Student: The target is the response regulator MprA from Burkholderiaceae.

Target sequence: MHQPLRILVVDDHELGAQAVALAMTFAGYEAQFAFSGEDALRRLASWTPDIAILDVNMPPPNGFQLAATLRGRRDTEGIYLIAHTSMEESEVQNQGVQAGFDAFCRKGAGADPLMAIISDVQAPN

Starting nanobody binder, numbered sequentially along its chain: QLQLVESGGGLVQAGGSMRLSCAASRNIIFIRVGWHRQAPGKQRELVAKIIVRSTDYADSVKGRFTISRDNTKNTVYLQMNSLKVEDTAVYYCAATDWNAGATYWGQGTQVTVSS

This is the structural model for those sequences.
């Protein structure tokens, strides 16, 4: 049996994180959520996602700091990192690339843009 | 509103090299950019794609083609080495903005590989 992709949603807005994780579960993914960078790191000790959706605008460690931390660890450096934020793309470009994000998704359009990115990650060559 | 302009195509001998450019009207760092090609009588096929740090290639071009990006020029390149006659096609640059839910295409550039 093919195992579903594991998705971690990290956002300090609890209802938002839960809503995104629920949408991922309905789409057939194995989803968990965390409400801070510190909580995310604790969850990663026993559960490694394939994809992490990180709000960048959180109390420290913020999403940029969390992304950089994950890239610096051998066990998490391969996680596909999606920046999920209300900030404008131009505001996050250089910092997001340096932190190690693979994709950017603006908040406010529901789950469809996230689903499109995740589907592209799954697509065979 | 994302405009793409391909350039660099032309006639090349088999075994030769060529570089295509796709210049975008705005920053494309978080935009999925793909090179596609369409040979006469064939369906359009994805050749290579790039988003931020990730690249991927069709099996038929692996090891011969390299996609890259220059973010300071808003330009994506396709370096094509060891060209074969079967690489002859119109090459299109396509950009998918997941946040806008739209895919934008360039006009295409002809690549002709002669034996």
């Amino acid at each position: 049996m093919h195992q579903p992709l594991r998705i971690l949603v990290v956002d300090d807005h609890e209802l938002g994180a839960q809503a995104v994780a629920l949408a991922m579960t309905f789409a057939g993914y194995e989803a968990q959520f965390a409400f801070s960078g510190e909580d995310a790191l604790r969850r990663l000790a026993s559960w490694t996602p394939d994809i992490a959706i990180l709000d960048v605008n959180m109390p420290p460690p913020n999403g940029f700091q969390l992304a950089a931390t994950l890239r610096g660890r051998r066990d998490t450096e391969g996680i596909y990192l999606i920046a999920h934020t209300s900030m404008e793309e131009s505001e996050v470009q250089n910092q997001g690339v340096q932190a190690g994000f693979d994709a950017f998704c603006r908040k406010g359009a529901g789950a469809d843009p996230l689903m499109a990115i995740i589907s592209d990650v799954q697509a065979p060559n | 509103q994302l405009q793409l302009v391909e350039s660099g195509g032309g006639l090349v001998q088999a075994g030769g090299s060529m570089r295509l450019s796709c210049a975008a009207s705005r920053n494309i760092i978080f935009i999925r950019v793909g090179w596609h090609r369409q040979a006469p009588g064939k369906q359009r096929e994805l050749v290579a794609k790039i988003i931020v740090r990730s690249t991927d290639y069709a099996d038929s071009v692996k090891g011969r083609f390299t996609i890259s990006r220059d973010n300071t020029k808003n330009t994506v390149y396709l370096q094509m080495n060891s060209l074969k006659v079967e690489d002859t096609a119109v090459y299109y640059c396509a950009a998918t903005d997941w946040n806008a839910g739209a895919t934008y295409w360039g006009q295409g550039t002809q690549v002709t590989v002669s034996s």

All structures and binding effects here are computed rather than measured.

What would you expect if Arg53→Glu were applied to the binder?

Tutor: Expect weaker binding, likely. This turns a positive side chain in the CDR2 loop negative, but neither version has a reliable placement on the target, so contacts cannot explain the loss. The start remains our reference, the best design so far.

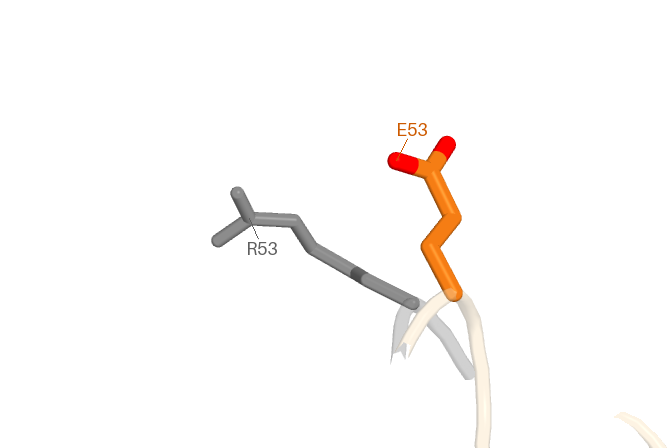
Arg53→Glu is overlaid with the old side chain gray and the new orange; target residues, blue in close-ups, are too distant to appear. Here and below, any dashes link polar atoms that lie close in one sampled model; some don't hold up in repeat predictions, and the text doesn't count them.

Student: Would you expect Arg32→Tyr/Asn99→Ile to loosen the binder's hold?

Tutor: Yes, the predicted hold loosens. CDR1 loses a charge and CDR3 trades a polar amide for a hydrocarbon. With the pose still uncertain, neither can be singled out.

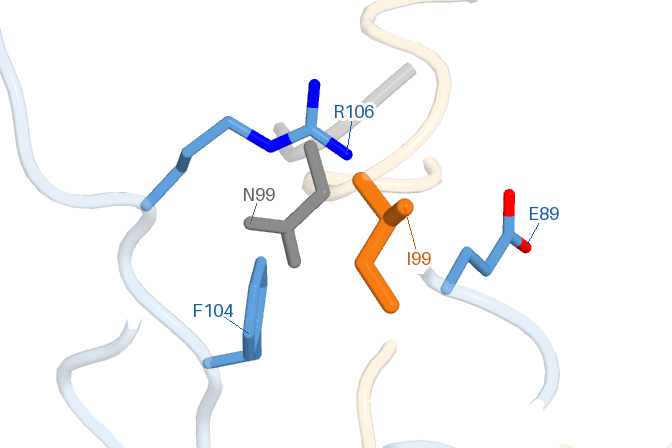
Asn99→Ile is overlaid near target Glu89, Phe104 and Arg106.

Student: Does Arg32→His/Trp98→His raise, lower or preserve binding?

Tutor: It roughly preserves predicted binding. Histidine replaces a long cation in CDR1 and a bulky ring in CDR3, but no dependable contacts emerge, and the reference stays.

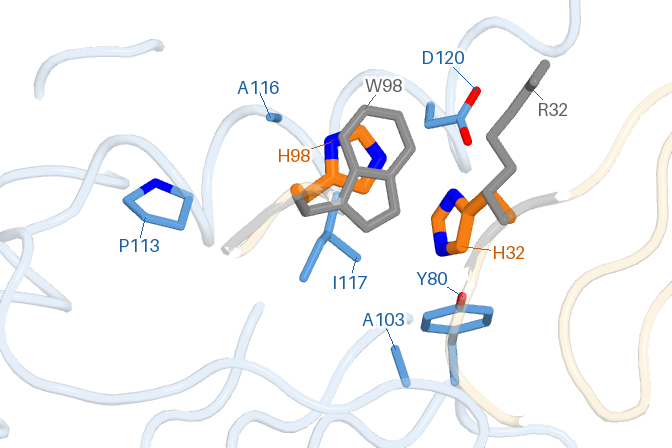
Arg32→His/Trp98→His appears with target Tyr80, Ala116, Ile117 and Asp120.

Student: Can you tell me whether Phe30→Trp/Trp98→Ser improves or worsens binding?

Tutor: It worsens it, by prediction. The CDR1 aromatic grows while CDR3 gives up a ring for a small hydroxyl. The placement is too doubtful to say which matters.

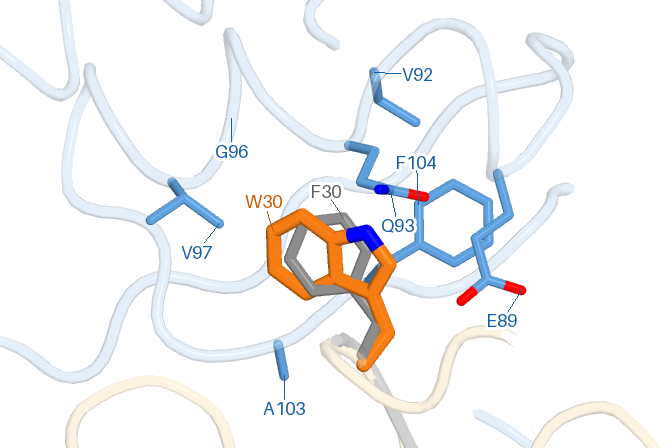
Phe30→Trp is shown among target Glu89, Val92, Gln93, Val97 and Phe104.

Student: What would you expect from Tyr57→Phe?

Tutor: Expect roughly unchanged binding. The variant can be placed on the target, with this CDR2 residue making a backbone hydrogen bond to target Asn125. Such a bond needs no tyrosine hydroxyl, which may be why its removal matters little. We keep Tyr57.

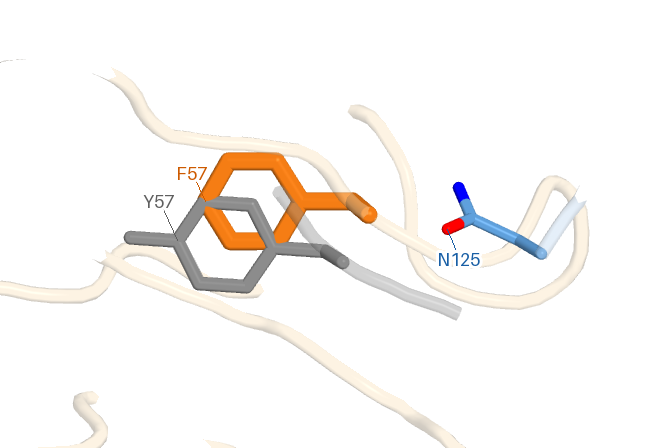
Tyr57→Phe is drawn beside target Asn125.

Student: Would Ile29→Leu/Arg53→Ile loosen the hold?

Tutor: Yes, it is predicted to. A CDR1 side chain changes its branching and a CDR2 charge becomes hydrophobic, with no trustworthy pose to explain the result.

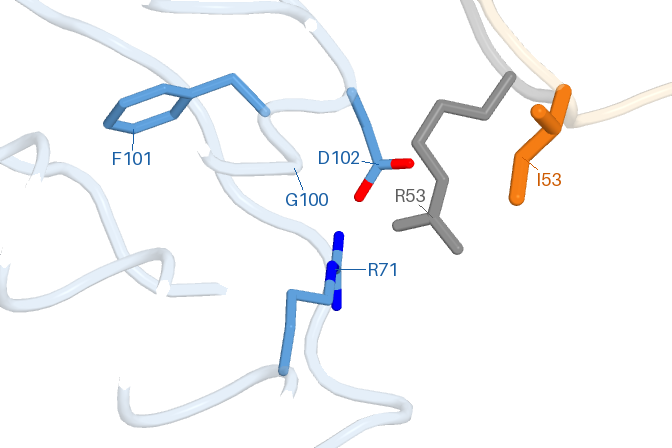
Arg53→Ile appears near target Arg71, Phe101 and Asp102.

Student: Does Arg53→Val/Trp98→His raise, lower or preserve binding?

Tutor: It lowers computed binding, again without reliable contacts. Each variant so far that removes the positive charge at binder position 53 fares worse, hinting that the charge helps, though only the glutamate comes alone.

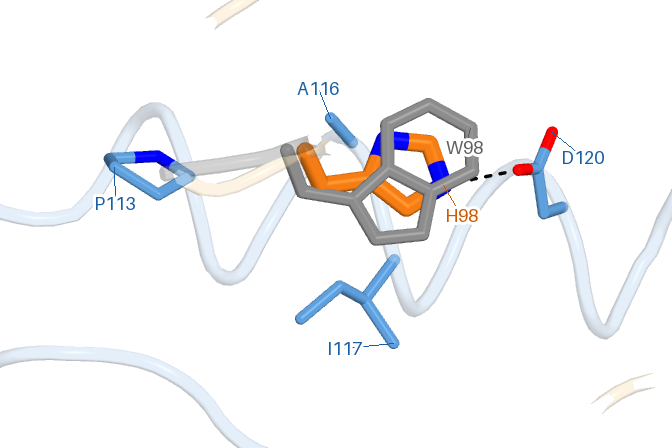
Trp98→His is shown with target Pro113, Ala116, Ile117 and Asp120.

Student: Does Asn27→Leu improve or worsen binding?

Tutor: It worsens predicted binding. Leucine is similar in size, but its side chain cannot form hydrogen bonds, so this CDR1 site may prefer a polar group. The uncertain pose cannot confirm that.

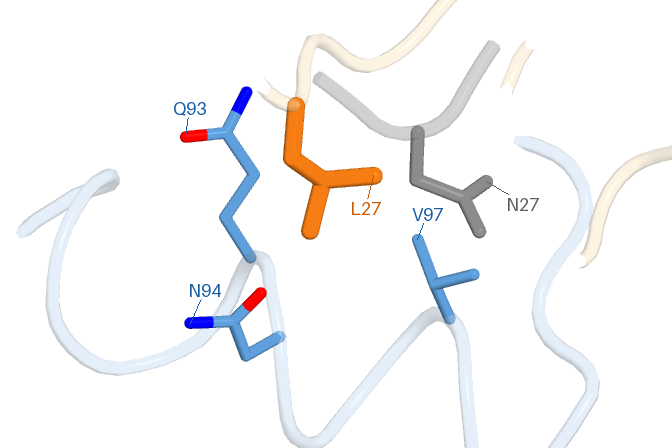
Asn27→Leu is overlaid near target Gln93, Asn94 and Val97.

Student: What would you expect if Ile51→Leu were applied?

Tutor: Expect stronger binding, probably. The binder now has a credible pose, with Leu51 in CDR2 resting against target Ala103. Moving the side chain's branch away from the backbone may help the loop fit. This variant becomes the reference.

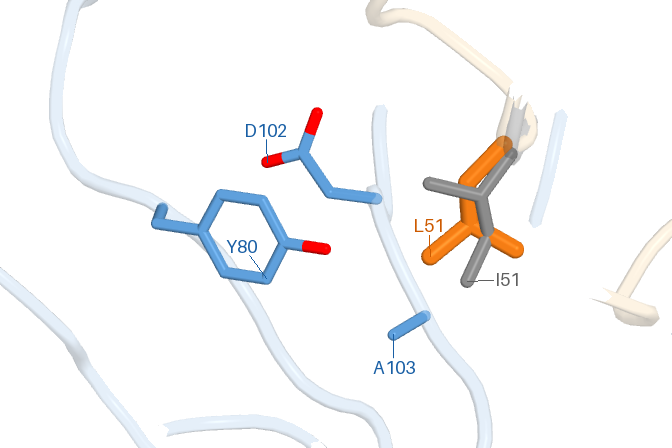
Ile51→Leu appears with target Tyr80, Asp102 and Ala103.

Student: Would you expect Arg32→Glu/Ser54→Arg/Asp56→Asn/Trp98→Phe to loosen the hold?

Tutor: No, the predicted hold tightens greatly, and all four carry forward. Where Ser54 only grazes target Tyr80, Arg54 lies against it, forms a salt bridge with target Asp102 and hydrogen bonds to the target backbone at Gly78 and Ile79. That plausibly outweighs the nearby positive charge of target Arg71.

Phe98 covers target Ala116, Ile117 and Asp120 as tryptophan does, position 56 still only brushes target Asn125, and binder Phe30 gains contact with target Val97. Glu32 looks unfavorable, replacing a salt bridge to target Asp120 with two neighboring negative charges. No substitution can take the credit alone.

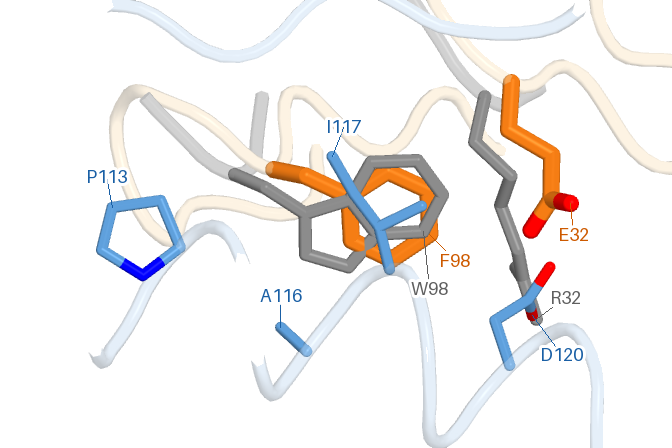
Arg32→Glu/Trp98→Phe is shown with target Pro113, Ala116, Ile117 and Asp120.

Student: Does Asn27→Thr/Phe98→Trp raise, lower or preserve binding?

Tutor: It lowers modelled binding. Asn27 hydrogen bonds to target Gln93, which threonine hardly reaches. Tryptophan meets the same target residues as Phe98, so the lost bond is the visible difference, though the larger ring may also cost something.

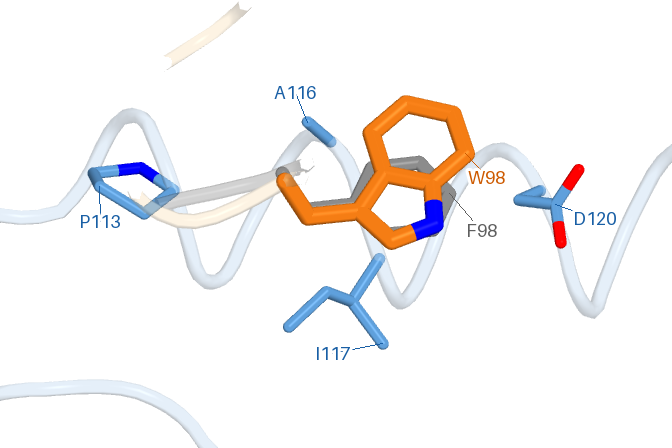
Phe98→Trp appears beside target Pro113, Ala116, Ile117 and Asp120.

Student: Can you tell me whether Phe30→Ile/Leu51→Arg improves or worsens binding?

Tutor: It worsens it sharply in the prediction, and no reliable pose remains. Phe30 spans target Glu89, Val92, Gln93, Val97, Ala103 and Phe104, a patch isoleucine may be too small to fill. Arginine also puts a long, charged chain where Leu51 lightly touches target Tyr80, Asp102 and Ala103. Either could be responsible.

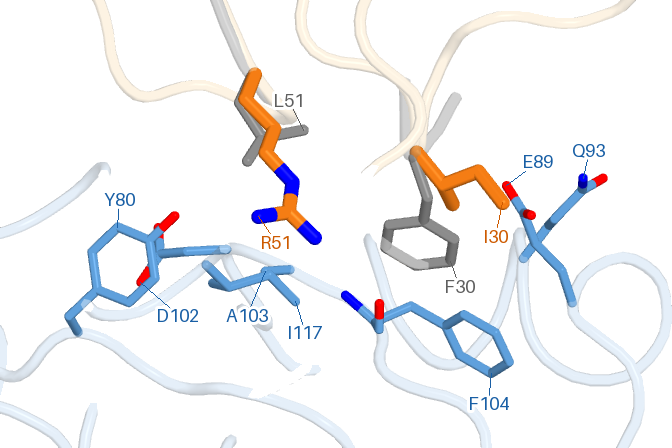
Phe30→Ile/Leu51→Arg is overlaid near target Tyr80, Gln93, Asp102, Ala103 and Phe104.

Student: What would you expect from Phe98→Pro/Asn99→Asp?

Tutor: Expect much weaker binding, likely, with the placement becoming uncertain. In the reference, Asn99 hydrogen bonds to the target backbone at Phe104 and Arg106 and sits against target Phe104 and Cys105. Aspartate lacks the amide's hydrogen bond donor, while proline removes the neighboring ring and constrains the backbone, so both CDR3 anchors may suffer.

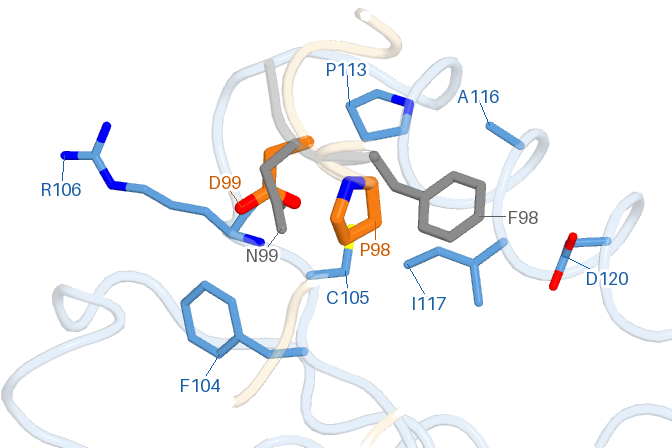
Phe98→Pro/Asn99→Asp is overlaid near target Phe104, Cys105, Arg106 and Ile117.

Student: Would Phe98→Leu loosen the hold?

Tutor: Yes, the computed hold loosens greatly. Leucine keeps contact with target Ile117 but loses Ala116 and Asp120 on the same helix, and binder Phe30 loses target Val97. Since this substitution stands alone, it suggests that being hydrophobic is insufficient here and that a broad, flat ring suits the helix better.

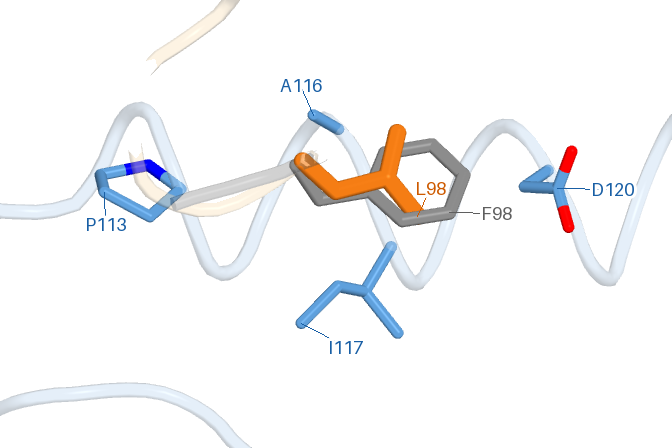
Phe98→Leu is drawn with target Pro113, Ala116, Ile117 and Asp120.

Student: Does Leu51→Val/Val52→Lys/Arg54→Lys/Tyr57→Thr raise, lower or preserve binding?

Tutor: It lowers predicted binding steeply and leaves no dependable pose. In the reference, Val52 rests on target Val97 and Asp102, Arg54 holds its polar network, and Tyr57 makes a backbone hydrogen bond to target Asn125. Altering them all while shortening Leu51 may unseat CDR2, but the effects cannot be separated.

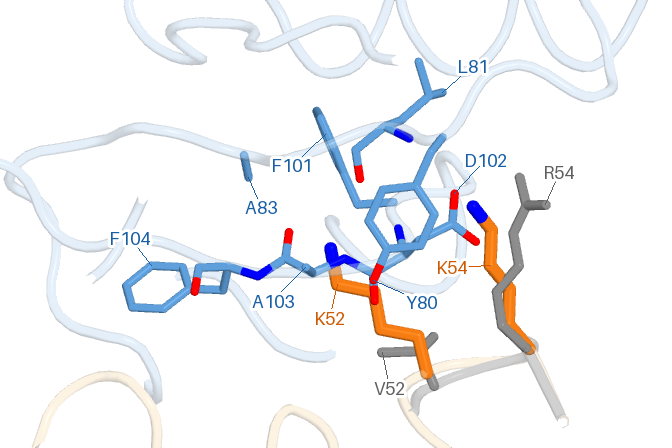
Val52→Lys/Arg54→Lys is overlaid near target Tyr80, Phe101, Asp102 and Ala103.

Student: Does Glu32→Arg/Arg53→Lys improve or worsen binding?

Tutor: It improves predicted binding and becomes the reference. Arg32 replaces the like-charge pairing at target Asp120 with packing and a salt bridge. Binder Lys49 also settles against that aspartate and hydrogen bonds to its backbone.

Lys53 makes no persistent contact, giving up arginine's salt bridge to target Asp102 but escaping the positive charge of target Arg71. Better charge matching is a reasonable reading, though each substitution's share is unknown.

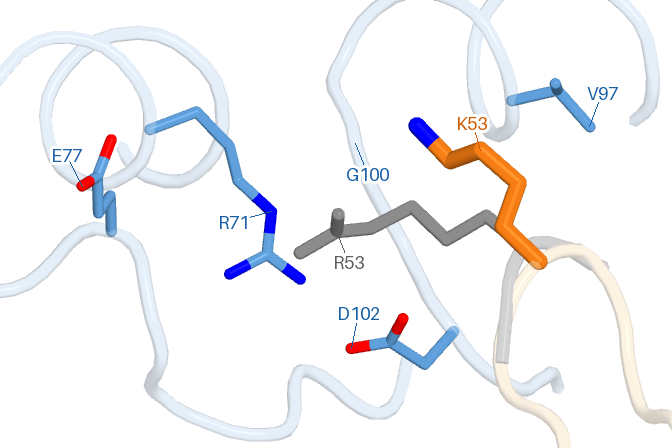
Arg53→Lys appears with target Arg71, Glu77 and Asp102.

Student: What would you expect if Arg32→His/Val52→Lys were applied?

Tutor: Expect much weaker binding, likely. His32 hydrogen bonds to target Tyr80 and Asp120 but loses the salt bridge. Lys52 keeps valine's contact with target Asp102 and adds hydrogen bonds to the target backbone at Gly100 and Phe101. Meanwhile, binder Lys49 loses its packing against target Asp120, and Arg54 its bond to target Ile79. The new contacts apparently fail to repay those lost.

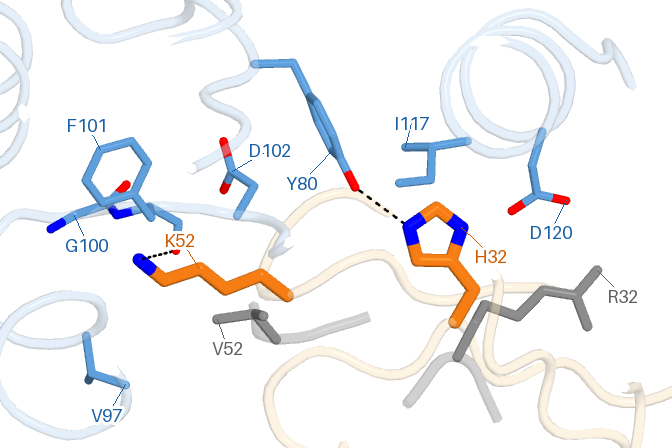
Arg32→His/Val52→Lys is shown with target Tyr80, Gly100, Phe101, Asp102 and Asp120.

Student: Would you expect Arg54→Lys/Asn99→Pro to loosen the hold?

Tutor: Yes, the modelled hold is far looser. Lys54 retains the salt bridge to target Asp102 but loses the packing on target Tyr80 and the bonds to target Gly78 and Ile79. Pro99 cannot donate hydrogen bonds and only skims the target strand that Asn99 grips. Both positions lose bonds to the target's backbone, which probably contributes.

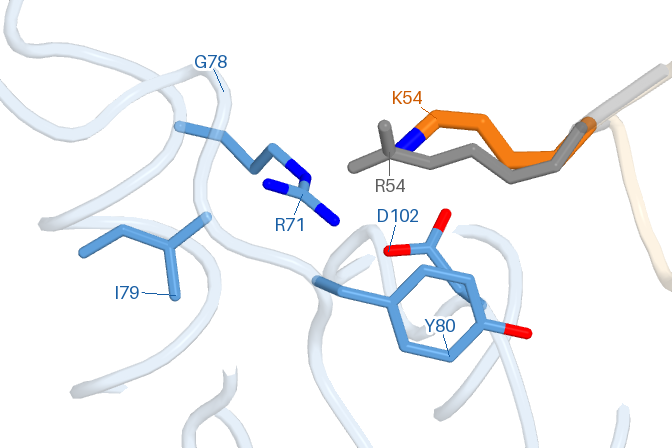
Arg54→Lys is drawn among target Arg71, Gly78, Ile79, Tyr80 and Asp102.

Student: Does Ile29→Leu/Arg32→Glu raise, lower or preserve binding?

Tutor: It lowers predicted binding greatly. Leu29 keeps contact with target Gln93 and adds target Val97, but Glu32 again sets a negative charge beside target Asp120. Binder Lys49 loses its packing there, as does Asn99 on target Phe104. Repulsion is the likelier cause, although leucine is not cleared.

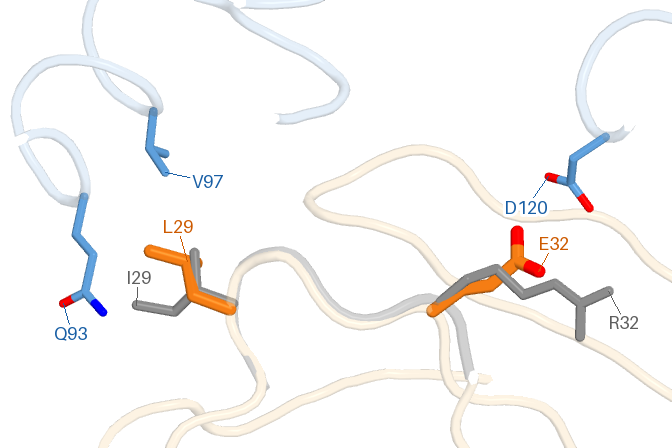
Ile29→Leu/Arg32→Glu appears with target Gln93, Val97 and Asp120.

Student: Which design is best overall?

Tutor: The one carrying Ile51→Leu/Arg53→Lys/Ser54→Arg/Asp56→Asn/Trp98→Phe, with Arg32 as in the start. It has a confidently modelled interface and is predicted to bind far better than the starting nanobody.

Its sequence: QLQLVESGGGLVQAGGSMRLSCAASRNIIFIRVGWHRQAPGKQRELVAKILVKRTNYADSVKGRFTISRDNTKNTVYLQMNSLKVEDTAVYYCAATDFNAGATYWGQGTQVTVSS

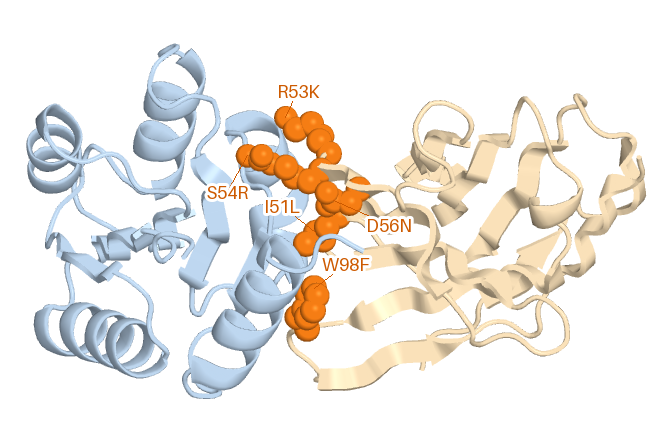
The whole complex shows the target in pale blue and the binder in pale orange, with side chains that differ from the start as orange spheres.

Student: What does this target want from a binder?

Tutor: The predictions favor two aromatic anchors: binder Phe30 on the patch around target Val92, Val97 and Phe104, and binder Phe98 on the target helix at Ala116 and Ile117. They favor positive charges facing the target's aspartates, with binder Arg32 and Lys49 at Asp120 and binder Arg54 at Asp102, where arginine also reaches the target backbone. Amides suit binder positions 27 and 99, bonding to target Gln93 and the target strand at Phe104 and Arg106, respectively. Leucine is preferred over isoleucine at binder position 51.

They argue against an acid at binder position 32, leucine at 98, proline at 98 or 99, lysine at 52 or 54, and resizing Phe30. Most of those warnings come from combined substitutions, so the firmest is to keep the ring at position 98.